# Reshaping a nanobody against a bacterial Smr/MutS family protein

The target is an Smr/MutS family protein, possibly a single domain of it, from the bacterial candidate phyla.

Target sequence: MSRLKLDLHPIFNQGKSISQELGHVINEAIEKKIKLVEIIPGKGSGQLRRKVIKFLDQPHIKSKYHRIEIDEKNHGRIFVHFKF

The binder is a nanobody of 114 residues, numbered sequentially along the chain rather than by an antibody scheme.

Starting nanobody: QVQLVESGGGLVQAGGSLRLSCAASGSVSSMATMGWYRQAPGKQRELVAAILFNLPPVYADSVKGRFTLSRDNAKNTVYLQMNSLKPEDTAVYYCNVFDDDEYWGQGTQVTVSS

In silico complex, binder last:
Amino acid sequence: MSRLKLDLHPIFNQGKSISQELGHVINEAIEKKIKLVEIIPGKGSGQLRRKVIKFLDQPHIKSKYHRIEIDEKNHGRIFVHFKF
Amino acid sequence: QVQLVESGGGLVQAGGSLRLSCAASGSVSSMATMGWYRQAPGKQRELVAAILFNLPPVYADSVKGRFTLSRDNAKNTVYLQMNSLKPEDTAVYYCNVFDDDEYWGQGTQVTVSS
């Protein structure tokens, strides 16, 4: 089963908008009916992870996915599961 | 920095229409989420309608079919067309923009009389 991966560490280091990259990956998952998005915020201070969670918690974003799963042991990875 | 200016609120009789607008000043990315929340006295602020990118807008169940959200990216402006207004739509309506940070407008009062 295919999945999309978004590694935020290089994006943050390049000064790119986190919201823009998250929006793109969510849009791509919906367009291509990909059931799983893996977001890798890195293990640093938790700042990027908190930004990702805040983005995903918006009600209109929440309505587009089924559930999220947070793997605290693997670099704080966040898995977004979709139903189509 | 982003500043939001709402307009279009007011008093209207039940069954009437209002059009809210929210203009964002400053730099807003094309992937910013934009929309409207409302808060009636004694209630929590709730989503009314919001749009992400080119995806179809999301509406609260209570307003589906009556309210239409549109976005003018060239003007960084969102519009909420509110038709068939009911007294329960009475609330302060807040523009919301999320673009790495969250921004709120000052609120515009909508009052629907029976």
């Amino acid at each position: 089963m295919s999945r999309l991966k978004l590694d935020l560490h290089p994006i943050f280091n390049q000064g790119k908008s986190i919201s823009q990259e998250l929006g793109h990956v969510i849009n791509e998952a919906i367009e291509k009916k990909i059931k799983l998005v893996e977001i890798i915020p890195g293990k640093g201070s938790g700042q990027l992870r908190r930004k990702v969670i805040k983005f995903l918690d918006q009600p209109h974003i929440k309505s587009k996915y089924h559930r999220i799963e947070i793997d605290e042991k693997n670099h704080g990875r966040i898995f977004v599961h979709f139903k189509f | 920095q982003v500043q939001l200016v709402e307009s279009g609120g007011g008093l209207v009789q039940a069954g009437g229409s209002l059009r809210l607008s929210c203009a964002a000043s400053g730099s807003v990315s094309s992937m910013a989420t934009m929309g409207w929340y409302r808060q009636a006295p004694g209630k929590q602020r709730e989503l009314v309608a919001a749009i992400l990118f080119n995806l179809p807008p999301v509406y609260a169940d209570s307003v589906k079919g009556r309210f239409t959200l549109s976005r003018d990216n060239a003007k960084n402006t969102v519009y909420l067309q509110m038709n068939s207004l009911k007294p329960e739509d009475t609330a302060v309506y807040y523009c919301n923009v999320f673009d790495d940070d969250e921004y709120w407008g000052q609120g515009t009062q909508v009052t629907v009389s029976s």

The site is mostly helical. It spans one stretch of the target from Ser17 to Asn27 and another from Lys51 to Lys64, with Ser17 and Gln58 in loops.

All structures and effects on binding here are computed predictions, and none is measured. Each candidate carries mutations in the binder and is compared with the parent, the best design up to that point.

## CDR1 and CDR2 around target His60

Problem: Thr33 in CDR1 rests against target His60. What happens when T33S removes its methyl group?

Solution: The mutation is predicted to stabilize the complex, and the parent now includes it. Ser33 stays against His60 and hydrogen-bonds to both it and target Gln58, while binder Leu52 gains contact with target Gly23. The unbranched side chain probably aims its hydroxyl more freely.

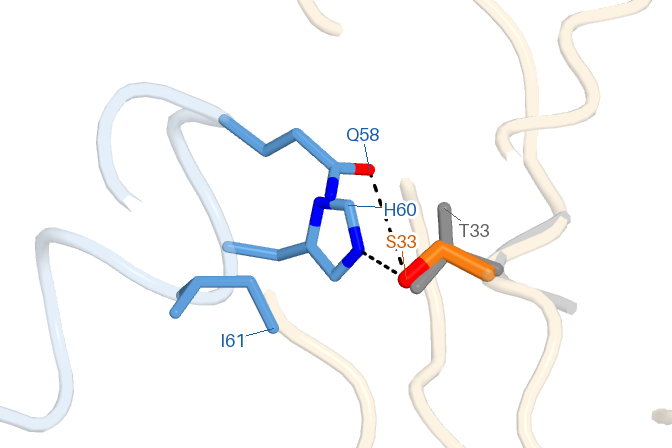
T33S beside target Gln58, His60 and Ile61, with the old side chain gray, the new one orange and target residues blue. These views use one predicted model apiece and draw its polar contacts as dashes; the text goes by what most predictions agree on, which may be fewer bonds.

Problem: In CDR2, Val58 lies against target His60, which Ile51 only grazes. How does I51M/V58N compare?

Solution: It scores above the parent, and both mutations carry forward. Asn58 keeps the His60 contact and adds a hydrogen bond to the backbone of target Pro59. Met51 remains marginal, and binder Asp101 loses a salt bridge to target Lys51. The new bond is a plausible explanation, but neither mutation is tested alone.

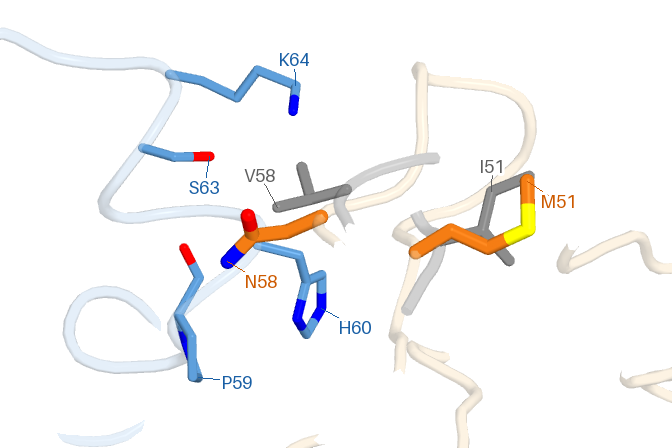
I51M/V58N with target Pro59, His60, Ser63 and Lys64.

Problem: Leu52 in CDR2 meets target Gly23 and Ile61, while Phe53 just brushes target Asn27. What does introducing charges with L52K/F53E do?

Solution: Predicted affinity is far lower, so the parent stays. The nanobody adopts a different pose, with Lys52 against target Gly15 and Glu53 lacking a steady partner. The original patch probably offers too little to compensate for burying charge.

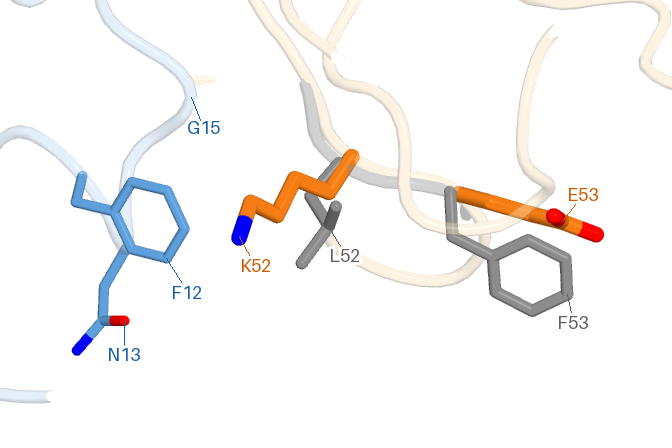
L52K/F53E near target Phe12, Asn13 and Gly15, with the parent laid onto the new pose.

Problem: Ser33 hydrogen-bonds to target Gln58 and His60, and Leu52 covers target Gly23 and Ile61. How does S33N/L52V fare?

Solution: It scores far below the parent and is dropped. Asn33 keeps the hydrogen bonds, but Val52 leaves Gly23 and meets target His60, Ile61 and Lys64. Binder Met31 loses target Gln20, Gly23 and His24. Despite gains elsewhere, one or both mutations may loosen the fit along that helix.

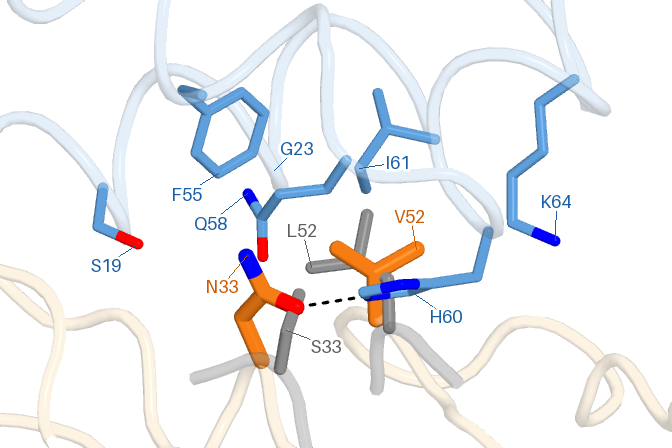
S33N/L52V with target Ser19, Gly23, Phe55, Gln58, His60, Ile61 and Lys64.

## CDR3 and CDR1 around target Phe55 and Ser19

Problem: In CDR3, Phe98 sits against target Lys54, Phe55 and Gln58, and Asp100 hydrogen-bonds to the target's Ser17 to Ser19 segment. What follows from F98L/D100E?

Solution: The pair is predicted to destabilize the complex greatly and is not kept. Glu100 retains most of the hydrogen bonding and gains a salt bridge to target Lys51, but Leu98 loses Phe55. Lost aromatic packing may outweigh the polar gains, though the two mutations cannot be separated.

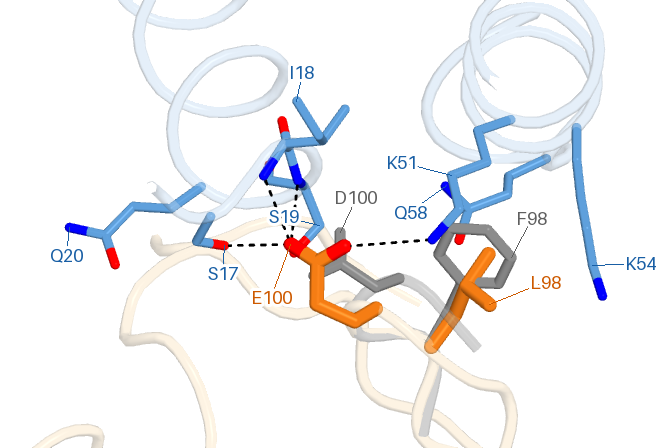
F98L/D100E with target Ser17, Ile18, Ser19, Gln20, Lys51, Lys54 and Gln58.

Problem: What if F98W alone enlarges the ring that meets target Lys54, Phe55 and Gln58?

Solution: This candidate scores below the parent, which keeps Phe98. Trp98 holds the same partners and also reaches target Ser19. The contacts do not explain the decline, although the larger ring may fit awkwardly in this parent.

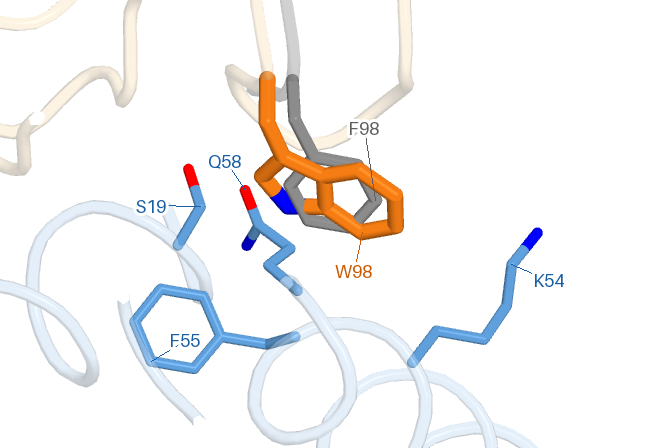
F98W with target Ser19, Lys54, Phe55 and Gln58.

Problem: Ala32 in CDR1 has no consistent contact with the target. What is the effect of A32V?

Solution: Predicted affinity is higher, and Val32 joins the parent. It nestles against target Ser19, Gln20 and Phe55, probably filling space that alanine leaves empty. Binder Met31 gives up its contacts with target Gln20, Gly23 and His24, so that loss need not be costly in itself, and binder Phe53 now reaches Gly23.

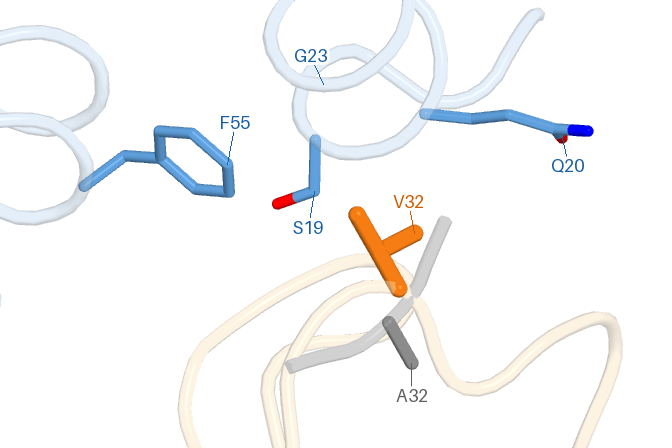
A32V with target Ser19, Gln20, Gly23 and Phe55.

Problem: Asp100 now only skims target Ser17, Ser19 and Lys51. What does removing its charge with D100N do?

Solution: The mutation is predicted to be harmless but no help, so the parent is unchanged. Asn100 hydrogen-bonds to Ser17, and binder Asp101 forms a salt bridge with target Lys51. A charge at position 100 appears dispensable here.

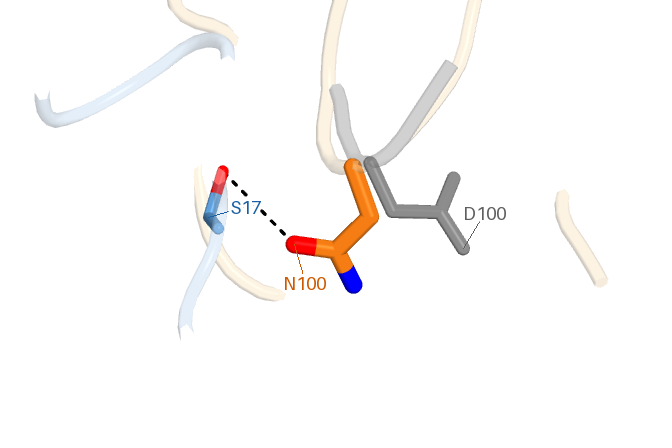
D100N beside target Ser17.

## Along the target's helices, from Gly23 to His60

Problem: Met51 in CDR2 makes only glancing contact with target His60. How does M51G compare?

Solution: It is predicted to be harmful, and Met51 stays. Gly51 is just as peripheral. Some contacts form elsewhere, while binder Asp99 loses a backbone hydrogen bond to target Ser19. Position 51 usually faces into the nanobody, so glycine may weaken the support beneath CDR2.

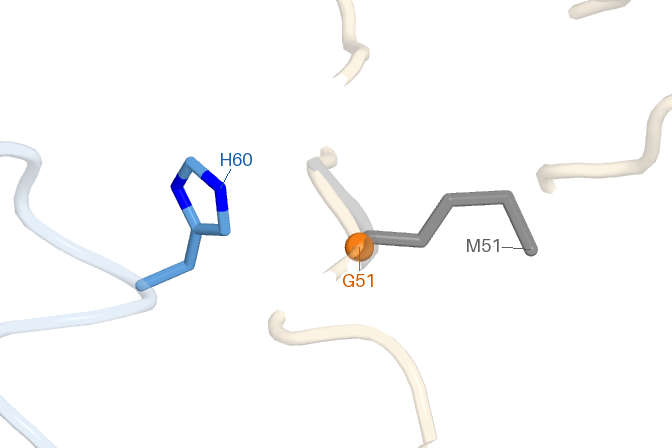
M51G near target His60.

Problem: Phe53 lies over target Gly23 and His24, and the backbone of CDR3's Asp99 hydrogen-bonds to target Ser17 and Ser19. What comes of F53D/D99Q?

Solution: Predicted affinity is lower, and neither mutation is kept. Asp53 trades its packing for a hydrogen bond to target Asn27, while Gln99 keeps only the Ser19 bond. The helix surface may prefer nonpolar cover, but either mutation could be responsible.

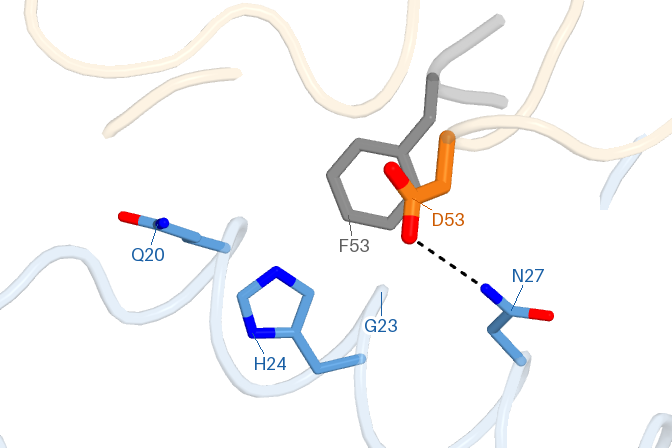
F53D with target Gln20, Gly23, His24 and Asn27.

Problem: Asn96, at the base of CDR3, scarcely reaches target Gln58. What happens with N96K?

Solution: The candidate scores below the parent and is set aside. Lys96 is no more engaged than asparagine. Binder Asp100 gains hydrogen bonds to the target backbone, but binder Tyr37 loses target Pro59 and binder Asp99 loses target Ser19. The long, charged side chain may disturb its neighbors without finding a partner.

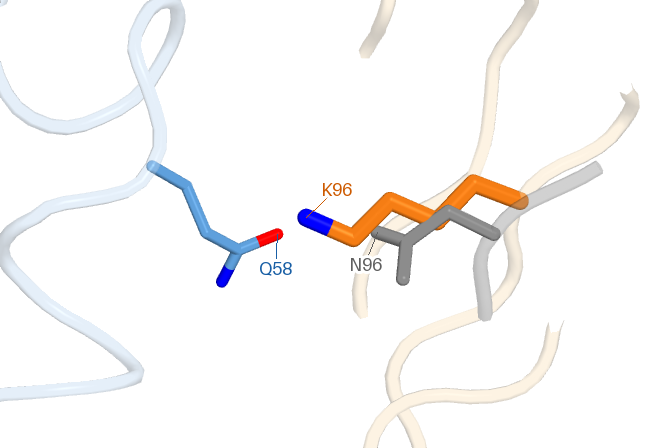
N96K near target Gln58.

Problem: Met34 in CDR1 has no steady target contact, and Phe98 still meets target Lys54, Phe55 and Gln58. How does M34V/F98W fare?

Solution: Together they are predicted to stabilize the complex, and this candidate becomes the parent. Trp98 keeps those partners, reaches target Lys51 and hydrogen-bonds to Gln58, while Val34 stays out of contact. F98W alone scored below an earlier parent, so Val34, the intervening Val32 or both may help seat the ring.

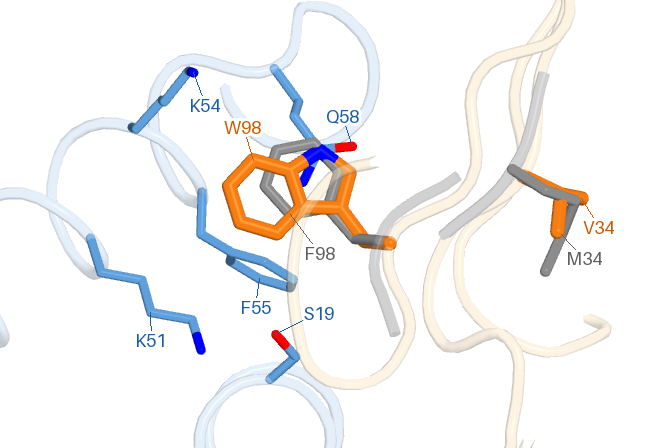
M34V/F98W with target Ser19, Lys51, Lys54, Phe55 and Gln58.

Problem: Ser33 hydrogen-bonds to target Gln58 and His60. What does the longer polar side chain of S33Q do?

Solution: Predicted affinity is much lower, so serine remains. Gln33 bonds to the same partners and also presses against His60 and target Ile61. Since the bonds survive, crowding is the likely cause, which fits serine scoring above threonine.

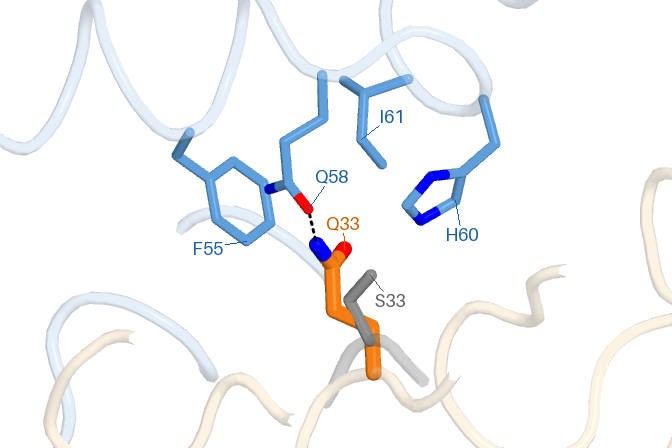
S33Q with target Phe55, Gln58, His60 and Ile61.

## The loops facing target Ser19 and its surroundings

Problem: In this parent, Asp100 hydrogen-bonds through its backbone to target Lys51. How does D100N behave in that setting?

Solution: It scores about level with the parent, and Asp100 is retained. Asn100 keeps the backbone bond and adds hydrogen bonds to target Ser17 and Ser19. Such bonds may merely replace bonds to water, bringing little net gain.

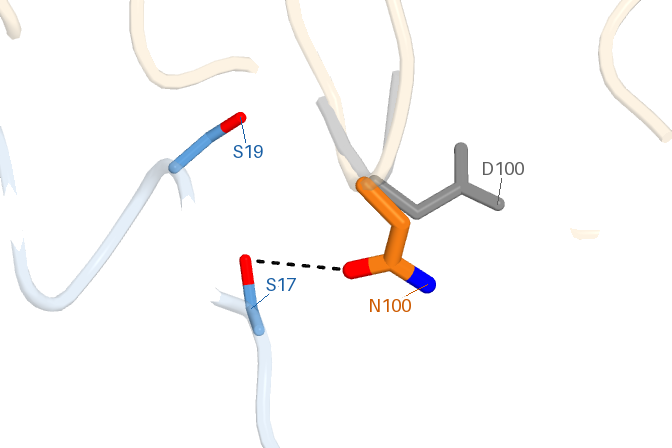
D100N with target Ser17 and Ser19.

Problem: Ala50 in CDR2 abuts target His60, and the backbone of Asp99 bonds to target Ser19. What is the result of A50F/D99G?

Solution: The pair is predicted to be very harmful and is discarded. Both contacts persist, but binder Asn58 loses a hydrogen bond it now makes to target Ser63. Phe50 may crowd His60, or Gly99 may make CDR3 too flexible.

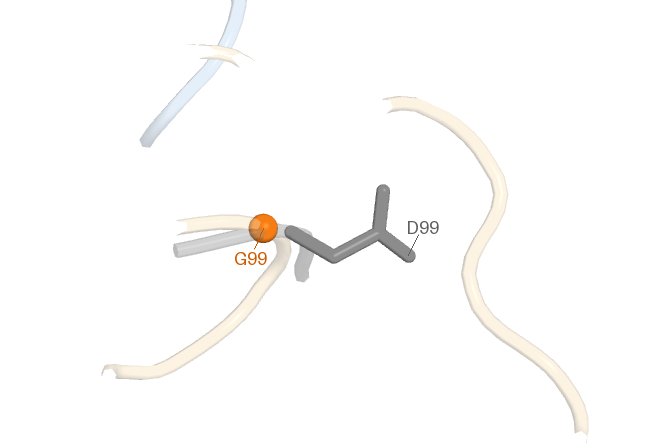
D99G, with no target residue near enough to be drawn.

Problem: Phe53 covers target Gly23 and His24. What changes when F53L swaps its ring for an aliphatic side chain?

Solution: Predicted affinity is essentially unchanged, and the parent stands. Leu53 meets target His24 and Asn27. Binder Ser29 and Ser30 gain hydrogen bonds to target Gln20, while binder Val32 loses target Ser19 and Phe55. Gains and losses may cancel, and a ring seems optional here.

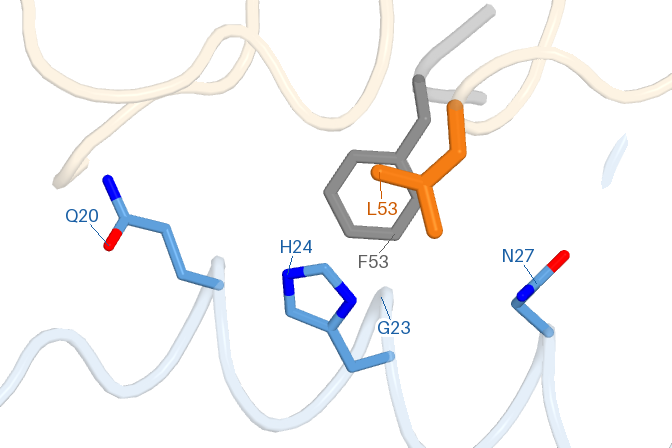
F53L with target Gln20, Gly23, His24 and Asn27.

Problem: Leu52 now touches target Gly23, Ile26 and Ile61. What does L52K do by itself?

Solution: It is predicted to destabilize the complex severely, so Leu52 stays. The pose changes, putting Lys52 against target Phe12 and Asn13, with a hydrogen bond to the latter. Lysine alone is thus enough to displace the modelled binder, probably because its charge is ill suited to the nonpolar patch.

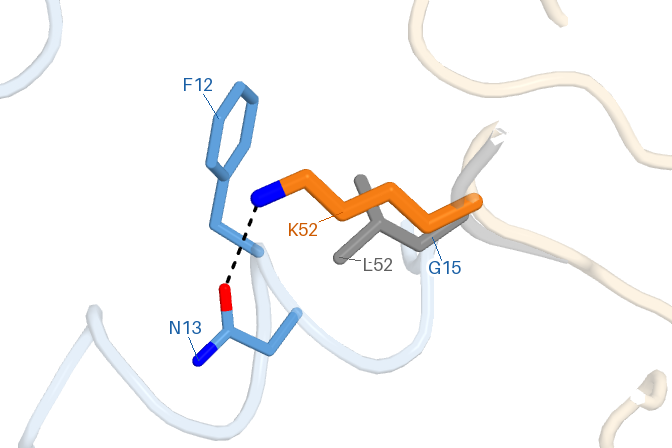
L52K near target Phe12, Asn13 and Gly15, with the parent laid onto the new pose.

Problem: Val32 fits against target Ser19, Gln20 and Phe55, and the Asp99 backbone bonds to that same serine. How does V32Y/D99S compare?

Solution: It scores below the parent and goes no further. Tyr32 keeps valine's partners, reaches target Gly23 and hydrogen-bonds to Ser19, while the Ser99 backbone bonds to Ser19 and Gln20. These added contacts do not explain the result. Tyrosine may be too bulky, or Asp99 may help shape CDR3.

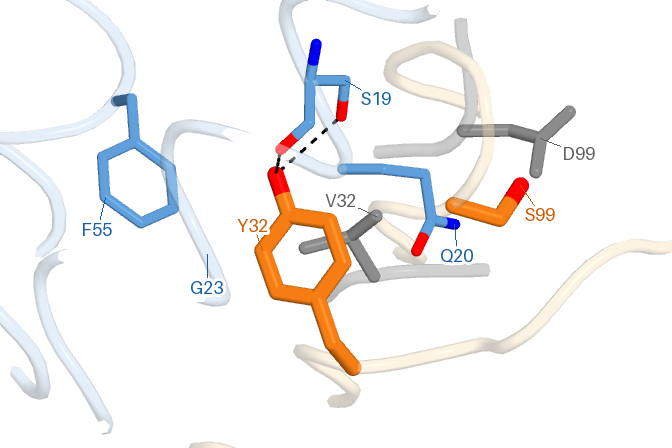
V32Y/D99S with target Ser19, Gln20, Gly23 and Phe55.

Problem: Ser33 bonds to target Gln58 and His60, and Leu55 in CDR2 leans on target Asn27. What happens with S33R/L55F?

Solution: The candidate scores far below the parent and is not adopted. The prediction settles on no reliable arrangement, so new contacts cannot be assigned. Arginine is a plausible cause, given how glutamine fares at position 33, but Phe55 in the binder may contribute.

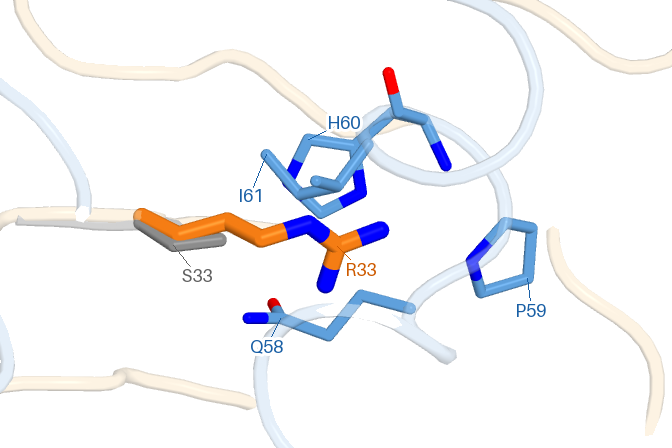
S33R near target Gln58, Pro59, His60 and Ile61, with the candidate laid onto the parent's pose.

## The interface as a whole

The best design is the M34V/F98W candidate, which carries A32V/T33S/M34V/I51M/V58N/F98W relative to the start. It scores far above the starting nanobody, and its interface is predicted with confidence.

Final nanobody: QVQLVESGGGLVQAGGSLRLSCAASGSVSSMVSVGWYRQAPGKQRELVAAMLFNLPPNYADSVKGRFTLSRDNAKNTVYLQMNSLKPEDTAVYYCNVWDDDEYWGQGTQVTVSS

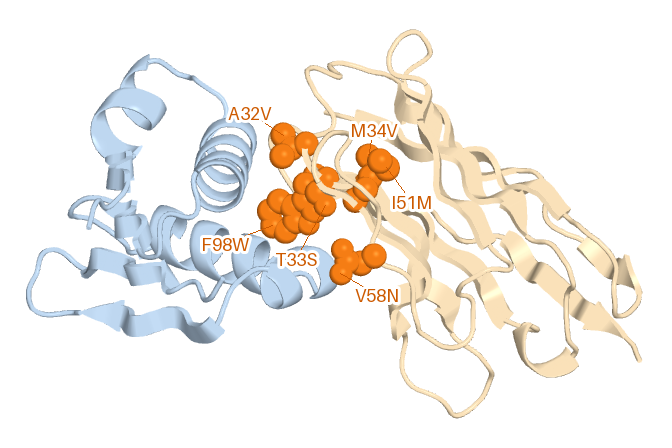
The final complex, with the target pale blue, the binder pale orange and the side chains that differ from the start as orange spheres.

The predictions favor a small polar side chain at binder position 33, where serine bonds to target Gln58 and His60. They favor nonpolar side chains nearby: Val32 against target Ser19, Gln20 and Phe55, and Leu52 against target Gly23, Ile26 and Ile61. Position 98 appears to want an aromatic ring over target Lys54 and Phe55, with tryptophan favored only alongside Val32 and Val34.

Around this center, binder Ala50 and Asn58 flank target His60, Asn58 bonds to target Ser63, framework Tyr37 and Leu47 meet target Pro59, and binder Glu102 pairs with target Lys54. Position 53 accepts phenylalanine or leucine, and position 100 accepts aspartate or asparagine.

The predictions disfavor side chains larger than serine at 33, lysine at 52 or 96, and glycine at 51. Every candidate that replaces Asp99 also scores lower, though each carries a second mutation. Overall, they favor side chains sized to their space, since extra contacts often bring no gain in predicted affinity.